Client: The site I want to bind poses a mixed chemical problem. Aromatic rings and greasy side chains that want to be covered lie beside acids, a lysine and exposed backbone that want charged or polar partners. The target is the DUF2513 domain-containing protein from Helicobacter sp. 12S02634-8, possibly just one domain of it. The binder is a 64-residue minibinder.

Target sequence: MEKEMKNIELFDRYTGLIFTELLEEFPLKKWIHIESFTKIPLVNELEHPYENKIFIGTLQWLAEEGYIKMKTPNHYGAECILTGKALALLKSKPKSIQENGKSYGEMLIEMSKIAGGEGFNAVVNAILSKIL

Starting binder sequence: SLEGMLERHVDYANTPSAAPFIEEALGRNIRVYLKARGYSPEAIDEITAEFLRRYREQAREKLA

Consultant: Every structure and binding outcome we discuss is computed; none has been measured in a laboratory. The starting design has no reliably modelled pose, so its contacts are unknown. Each trial is judged against the running best, which changes only when a variant is predicted to beat it.

Client: The first trial joins R8K in helix 1, T15E in the loop after it and F21N in helix 2. Does the R8K/T15E/F21N variant enhance predicted binding to the target?

Consultant: No, it reduces predicted binding, and the starting design stays the running best. Neither version gives a trustworthy pose, so the contacts can't explain the drop. With three replacements made together, none can be singled out for blame.

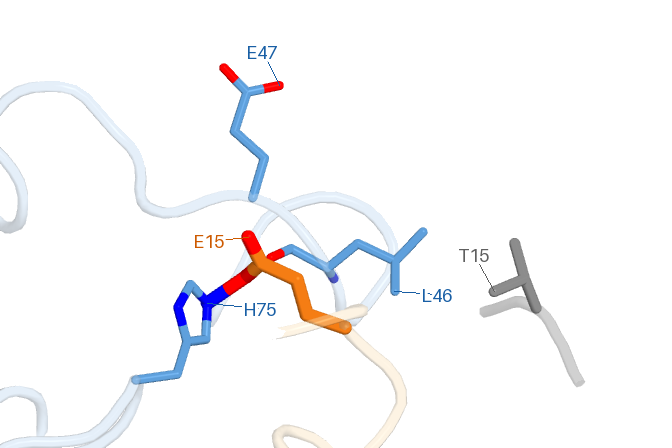
T15E, with the old side chain in gray, the new one in orange, and target residues L46, E47 and H75 in blue. The close-ups each come from a single predicted structure, whose polar contacts are dashed; the text goes by what most predictions agree on, which may be fewer bonds.

Client: I only have budget for variants predicted to improve binding. Does A25V, in helix 2, qualify?

Consultant: It qualifies; predicted binding goes up, and A25V is carried forward. The interface can now be modelled, and it places binder V25 against target Y76. The likely reason is size: valine offers the aromatic ring more nonpolar surface than alanine does.

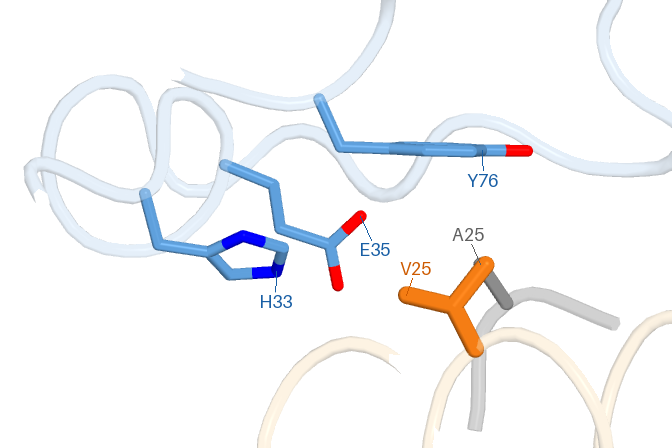
A25V in helix 2, shown with target residues H33, E35 and Y76.

Client: Next is I22W, also in helix 2. Is it predicted to be a stronger or weaker binder than the running best?

Consultant: Weaker, by a large margin, so I22 stays. In the running best, I22 rests against the target's Y76. With W22 the model no longer settles on a dependable pose. Tryptophan is much larger than isoleucine, and it may simply be too bulky here.

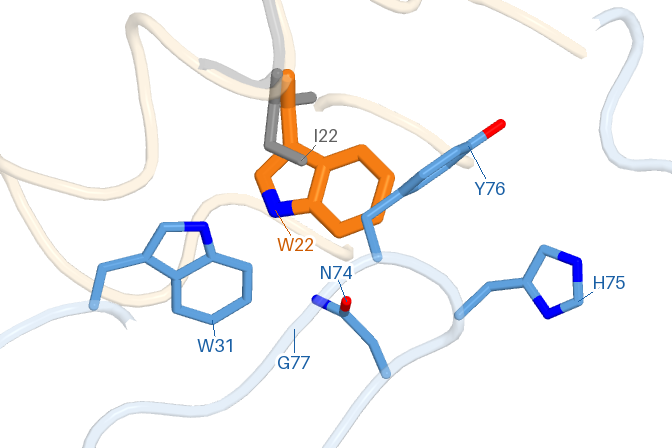
I22W laid onto the earlier design's pose, with target residues W31, N74, H75, Y76 and G77.

Client: Would you be able to tell me whether S17Q, at the start of helix 2, damages the predicted interface?

Consultant: No, predicted binding likely holds, about level with the running best, which keeps S17. The serine side chain hydrogen-bonds to the backbone of target W31. Q17 reaches the backbone of both K29 and W31 and also lies against K30 and W31. Meanwhile, binder Y12 loses its hydrogen bond to target E45, which may cancel the gain.

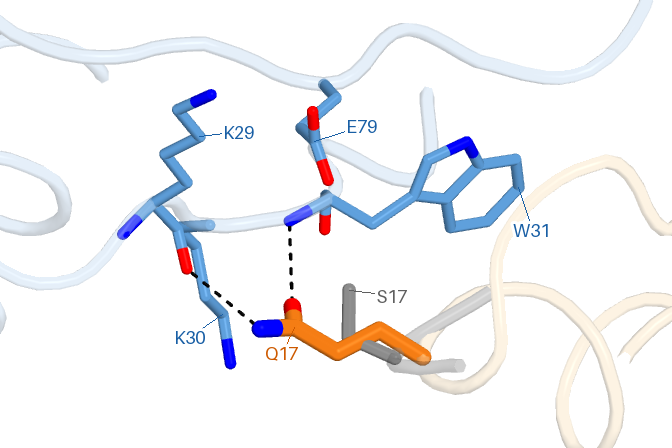
S17Q, shown with target residues K29, K30, W31 and E79.

Client: Now A59V/R60A, in helix 3. Should I expect it to leave predicted binding intact, or change it?

Consultant: Change it, for the better, and both replacements are carried forward. The contacts don't say why. Neither position has a steady target contact before or after, and elsewhere the binder loses two: N29's hydrogen bond to Y76 and V32's packing on N44. The two replacements also can't be separated.

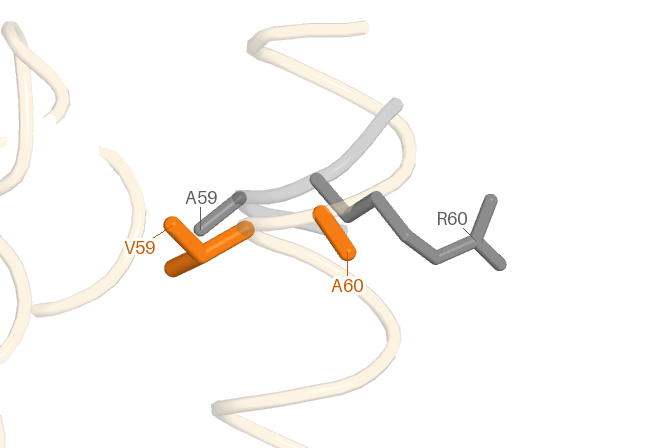
A59V and R60A in helix 3, where no target residue is close enough to be drawn.

Client: Should S17E/N29V, both in helix 2, be considered a gain-of-binding variant by prediction?

Consultant: No, it loses predicted binding, and S17 and N29 stay. E17 keeps the serine's hydrogen bond to the W31 backbone, adds a salt bridge with target K30, and packs on K30 and W31. V29 gives up the asparagine's hydrogen bond to the N44 backbone and packs on N44 instead. Around them, H9 gains contacts with E45 and Y76, while Y12 loses its hydrogen bond to E45 and T15 its packing on E79. Those losses may outweigh the gains, but the pair can't be untangled.

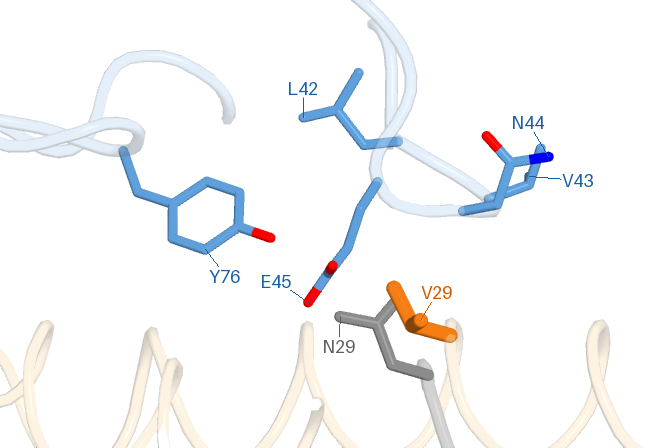
N29V, shown with target residues L42, V43, N44, E45 and Y76.

Client: Does the R8M/R28F variant, with one replacement in helix 1 and one in helix 2, enhance predicted binding?

Consultant: No, it reduces predicted binding drastically, and both arginines stay. R8 packs on target E45 and forms a salt bridge with it. R28 forms one with E35, packs on P41 and hydrogen-bonds to the L42 backbone. The variant has no dependable pose. It removes two positive charges that face target acids, a plausible cause, though this trial can't divide the harm between them.

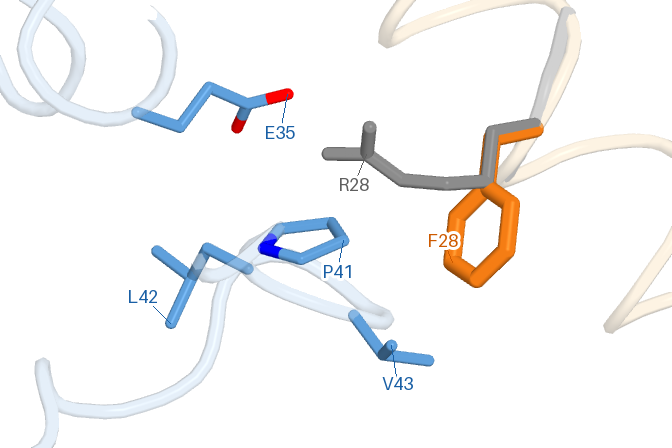
R28F laid onto the earlier design's pose, with target residues E35, P41, L42 and V43.

Client: My budget still covers only predicted improvements. Does N14P/S17E/N29V qualify? It puts a proline in the loop before helix 2, alongside the earlier pair.

Consultant: It qualifies; predicted binding goes up by a large margin, and all three are carried forward. N14 packs on target T72 and hydrogen-bonds to its backbone; P14 packs on T72 and W31. E17 makes the same contacts as in the earlier pair, and V29 now packs on V43 as well as N44. H9 gains packing and a hydrogen bond on Y76, while T15 loses its packing on E79. Since the pair without N14P is predicted to be worse than this same running best, the proline seems to make the difference in their company. Its nonpolar ring probably suits W31.

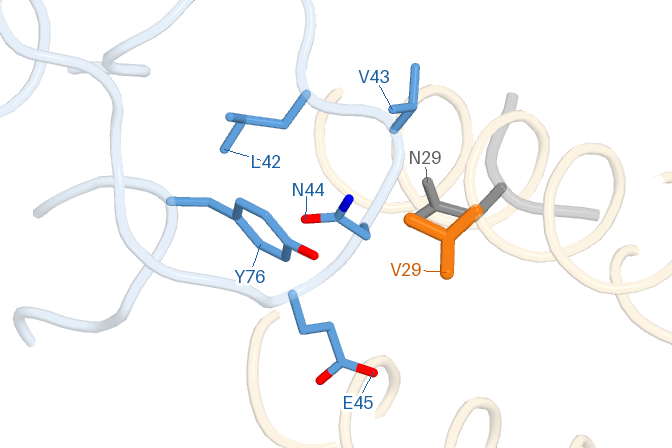
N29V, shown with target residues L42, V43, N44, E45 and Y76.

Client: Is Y12S, in helix 1, predicted to be stronger or weaker than the running best?

Consultant: Weaker, and severely so; Y12 stays. Its side chain hydrogen-bonds to target E45 and packs on N74 and Y76, while its backbone hydrogen-bonds to N74. With S12, no reliable pose remains. Serine has no aromatic ring to cover those neighbors, which probably accounts for much of the loss.

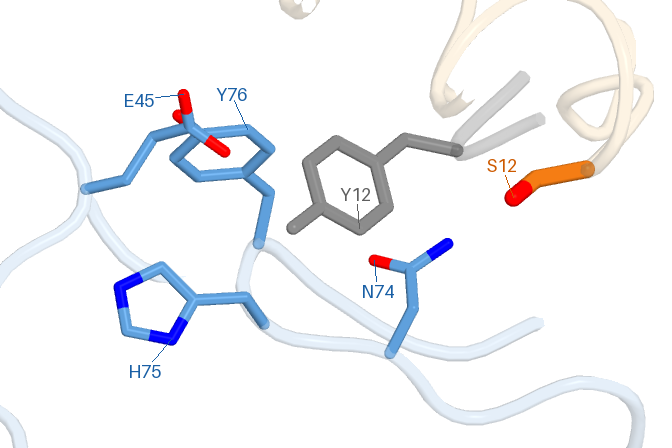
Y12S laid onto the earlier design's pose, with target residues E45, N74, H75 and Y76.

Client: Would you be able to tell me whether H9I, also in helix 1, damages the predicted interface?

Consultant: Yes, predicted binding likely suffers, and heavily, so H9 stays. The histidine packs on target E45 and Y76 and hydrogen-bonds to Y76. The I9 variant has no trustworthy pose. Isoleucine's side chain can't hydrogen-bond, so a polar partner for Y76 is probably missed.

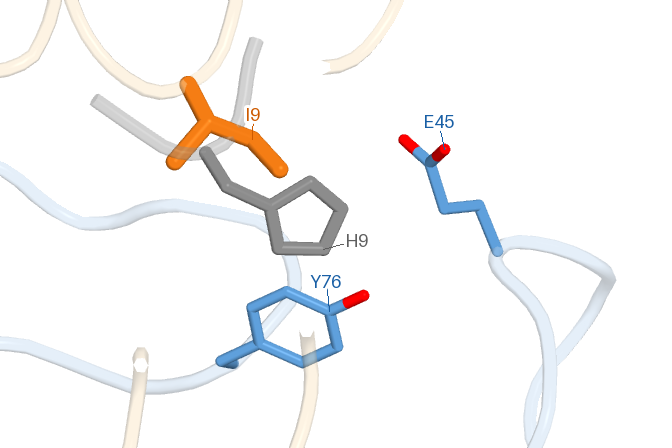
H9I laid onto the earlier design's pose, with target residues E45 and Y76.

Client: Should I expect M5I, near the start of helix 1, to leave predicted binding intact, or change it?

Consultant: Change it, for the better, and M5I is carried forward. The contacts offer little explanation: methionine and isoleucine alike only graze target E45. The cause may lie outside the interface, but nothing here shows it.

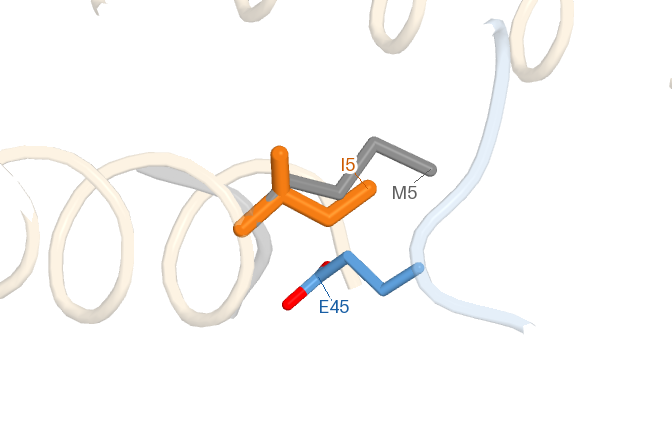
M5I in helix 1, shown with target residue E45.

Client: Should T15F/E17L/F21T be considered a gain-of-binding variant by prediction? It changes one loop position and two in helix 2.

Consultant: No, it loses predicted binding by a wide margin, and none of the three is kept. T15 makes only marginal contact with target E79. E17 has its salt bridge with K30, its hydrogen bond to the W31 backbone and its packing on both residues, though it also sits near E25, a like charge. F21 packs on W31 and H33. The variant has no dependable pose. Losing E17's charge and F21's aromatic ring may both hurt, but their shares can't be separated.

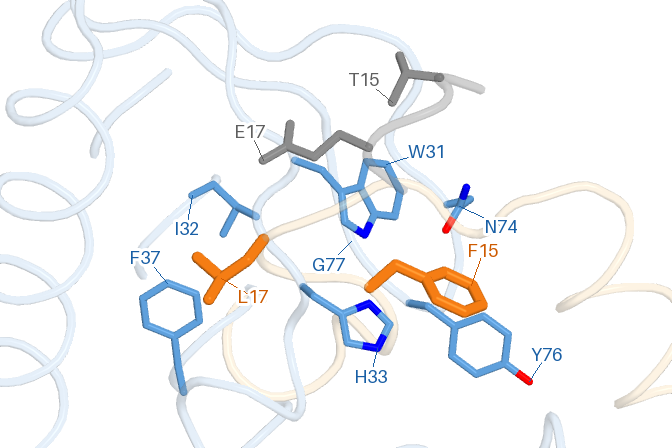
T15F and E17L laid onto the earlier design's pose, with target residues W31, I32, H33, F37, N74, Y76 and G77.

Client: Does the E17V/A18F variant, two neighbors in helix 2, enhance predicted binding?

Consultant: No, it reduces predicted binding severely, and E17 and A18 stay. E17 again stands to lose its salt bridge with K30, while the small A18 packs on target W31. No reliable pose survives. Valine can't replace the charge, and phenylalanine may be too large beside W31, but the trial doesn't tell us which matters more.

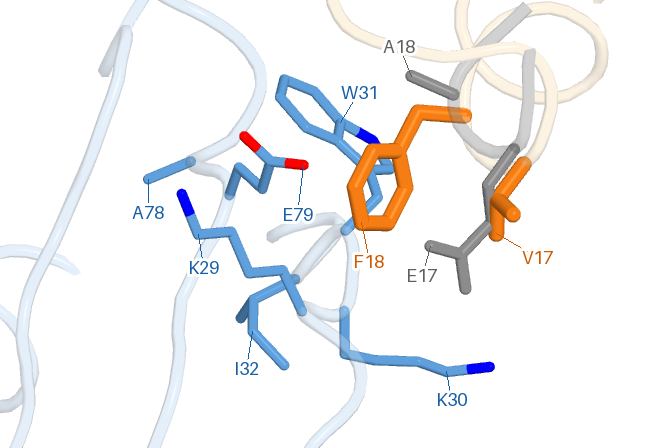
E17V and A18F laid onto the earlier design's pose, with target residues K29, K30, W31, I32, A78 and E79.

Client: Does I22V, in helix 2, qualify for a budget reserved for predicted improvements?

Consultant: It doesn't; predicted binding goes down, and I22 stays. Both side chains pack on target Y76. Valine is slightly smaller, so it probably covers the ring less well.

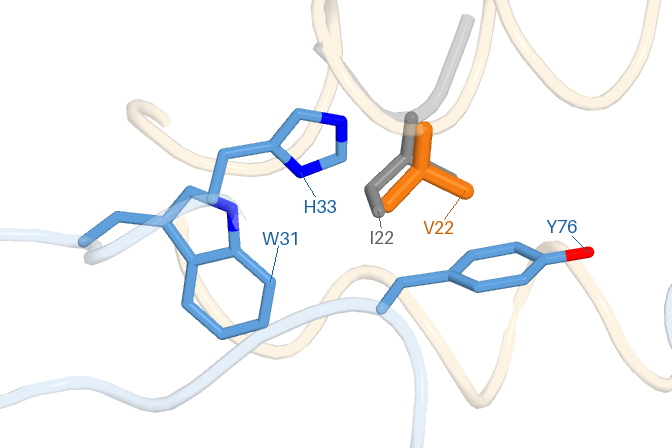
I22V, shown with target residues W31, H33 and Y76.

Client: And I22M at the same position: is it predicted to be stronger or weaker than the running best?

Consultant: Weaker, by a large margin; I22 stays again. M22 still packs on Y76, but H9 loses both its packing and its hydrogen bond there, and V29 loses its packing on V43. Methionine's longer, unbranched side chain may fit less neatly and disturb its surroundings.

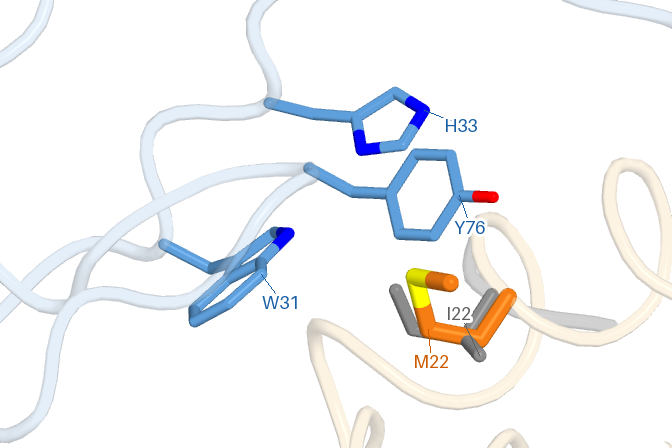
I22M, shown with target residues W31, H33 and Y76.

Client: Would you be able to tell me whether R28Q, in helix 2, damages the predicted interface?

Consultant: Yes, predicted binding likely suffers, and badly, so R28 stays. The arginine's salt bridge with target E35, packing on P41 and hydrogen bond to the L42 backbone have no modelled replacement, because the variant lacks a trustworthy pose. Glutamine is polar but uncharged, so it can't restore the salt bridge.

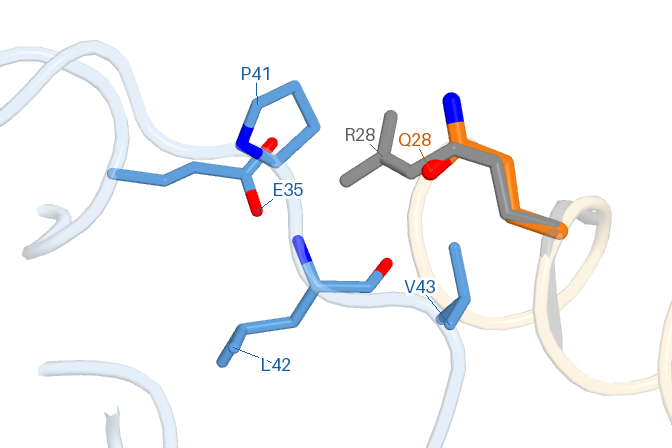
R28Q laid onto the earlier design's pose, with target residues E35, P41, L42 and V43.

Client: Should I expect R8Y, in helix 1, to leave predicted binding intact, or change it?

Consultant: Change it, for the worse, and by a lot; R8 stays. Its packing and salt bridge on target E45 give way to a variant with no dependable pose. Tyrosine carries no positive charge to pair with that acid, the likeliest reason for the fall.

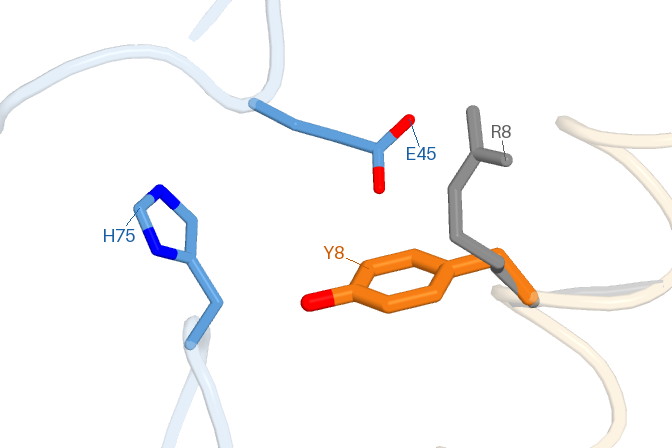
R8Y laid onto the earlier design's pose, with target residues E45 and H75.

Client: Should R28I be considered a gain-of-binding variant by prediction?

Consultant: No, it loses predicted binding heavily, and R28 stays. The same contacts with E35, P41 and the L42 backbone are at stake, and again no reliable pose remains. Isoleucine is nonpolar, so it can offer neither the charge nor the hydrogen bond.

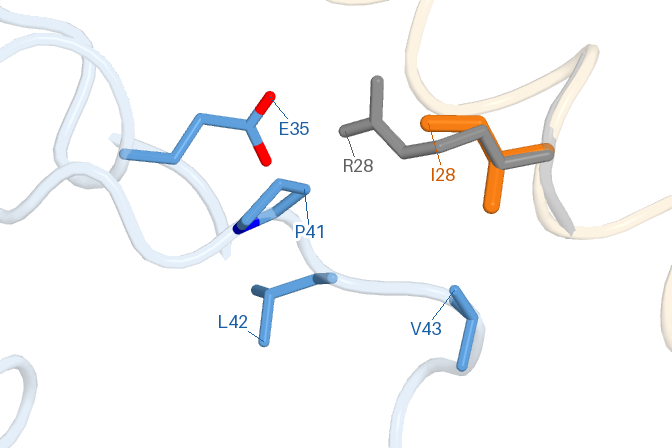
R28I laid onto the earlier design's pose, with target residues E35, P41, L42 and V43.

Client: Does the Y12H variant, in helix 1, enhance predicted binding?

Consultant: No, it reduces predicted binding by a wide margin, and Y12 stays. The modelled pose shifts, and H12 finds no steady target contact in place of the tyrosine's contacts with E45, N74, H75 and Y76. E17 also moves away from E25, but escaping that like charge doesn't rescue the variant. Histidine's smaller ring may not fill the tyrosine's place.

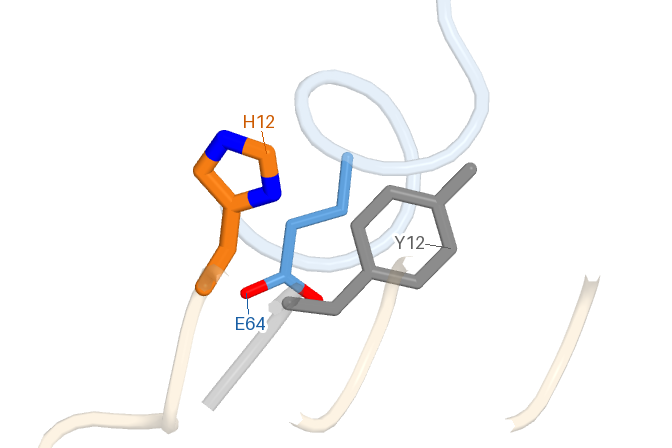
Y12H, with the old binder laid onto the new pose and target residue E64 drawn.

Client: Which design is the overall best, then?

Consultant: The one carrying M5I, N14P, S17E, A25V, N29V, A59V and R60A. It is predicted to bind far better than the start, through a confidently modelled interface.

Final binder sequence: SLEGILERHVDYAPTPEAAPFIEEVLGRVIRVYLKARGYSPEAIDEITAEFLRRYREQVAEKLA

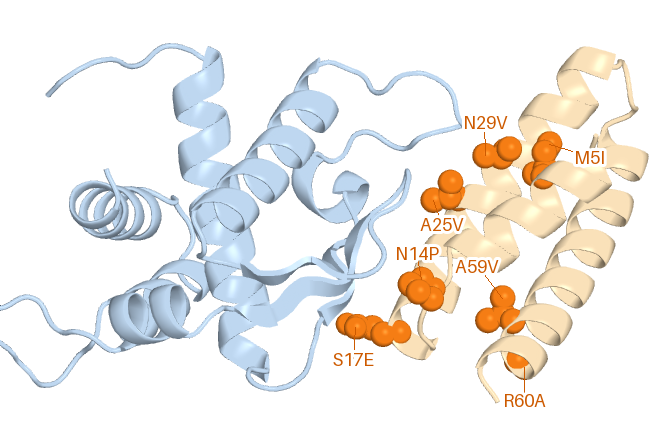
The whole final complex, with the target in pale blue, the binder in pale orange, and the side chains that differ from the start as orange spheres.

Client: What does this target want from a binder?

Consultant: The predictions favor positive charge at two binder positions: R28 facing target E35, and R8 facing E45. Uncharged replacements at either cost a great deal. Lysine at position 8 appears only in a losing group, so it remains unresolved.

Around target Y76, they favor a close-fitting patch: I22, V25, H9 and Y12. Position 22 is exacting, since tryptophan, valine and methionine all do worse than isoleucine. Position 12 wants tyrosine's full aromatic ring and its hydrogen bond to E45, and position 9 wants a side chain that can both pack and hydrogen-bond.

Around W31, proline at position 14 looks valuable alongside E17 and V29. An acid at 17 suits K30, despite E25 nearby, and nonpolar replacements there appear only in groups that fail badly. A small residue at 18 and an aromatic one at 21 fit the modelled contacts, but neither has been tested alone. V29 and V32 add nonpolar cover over V43; V29 has been tested only in company, and V32 not at all.

What to avoid, then, is removing charge opposite the target's acids, or changing size and shape against Y76. And the predicted gains from M5I and A59V/R60A are a reminder that interface contacts don't explain everything.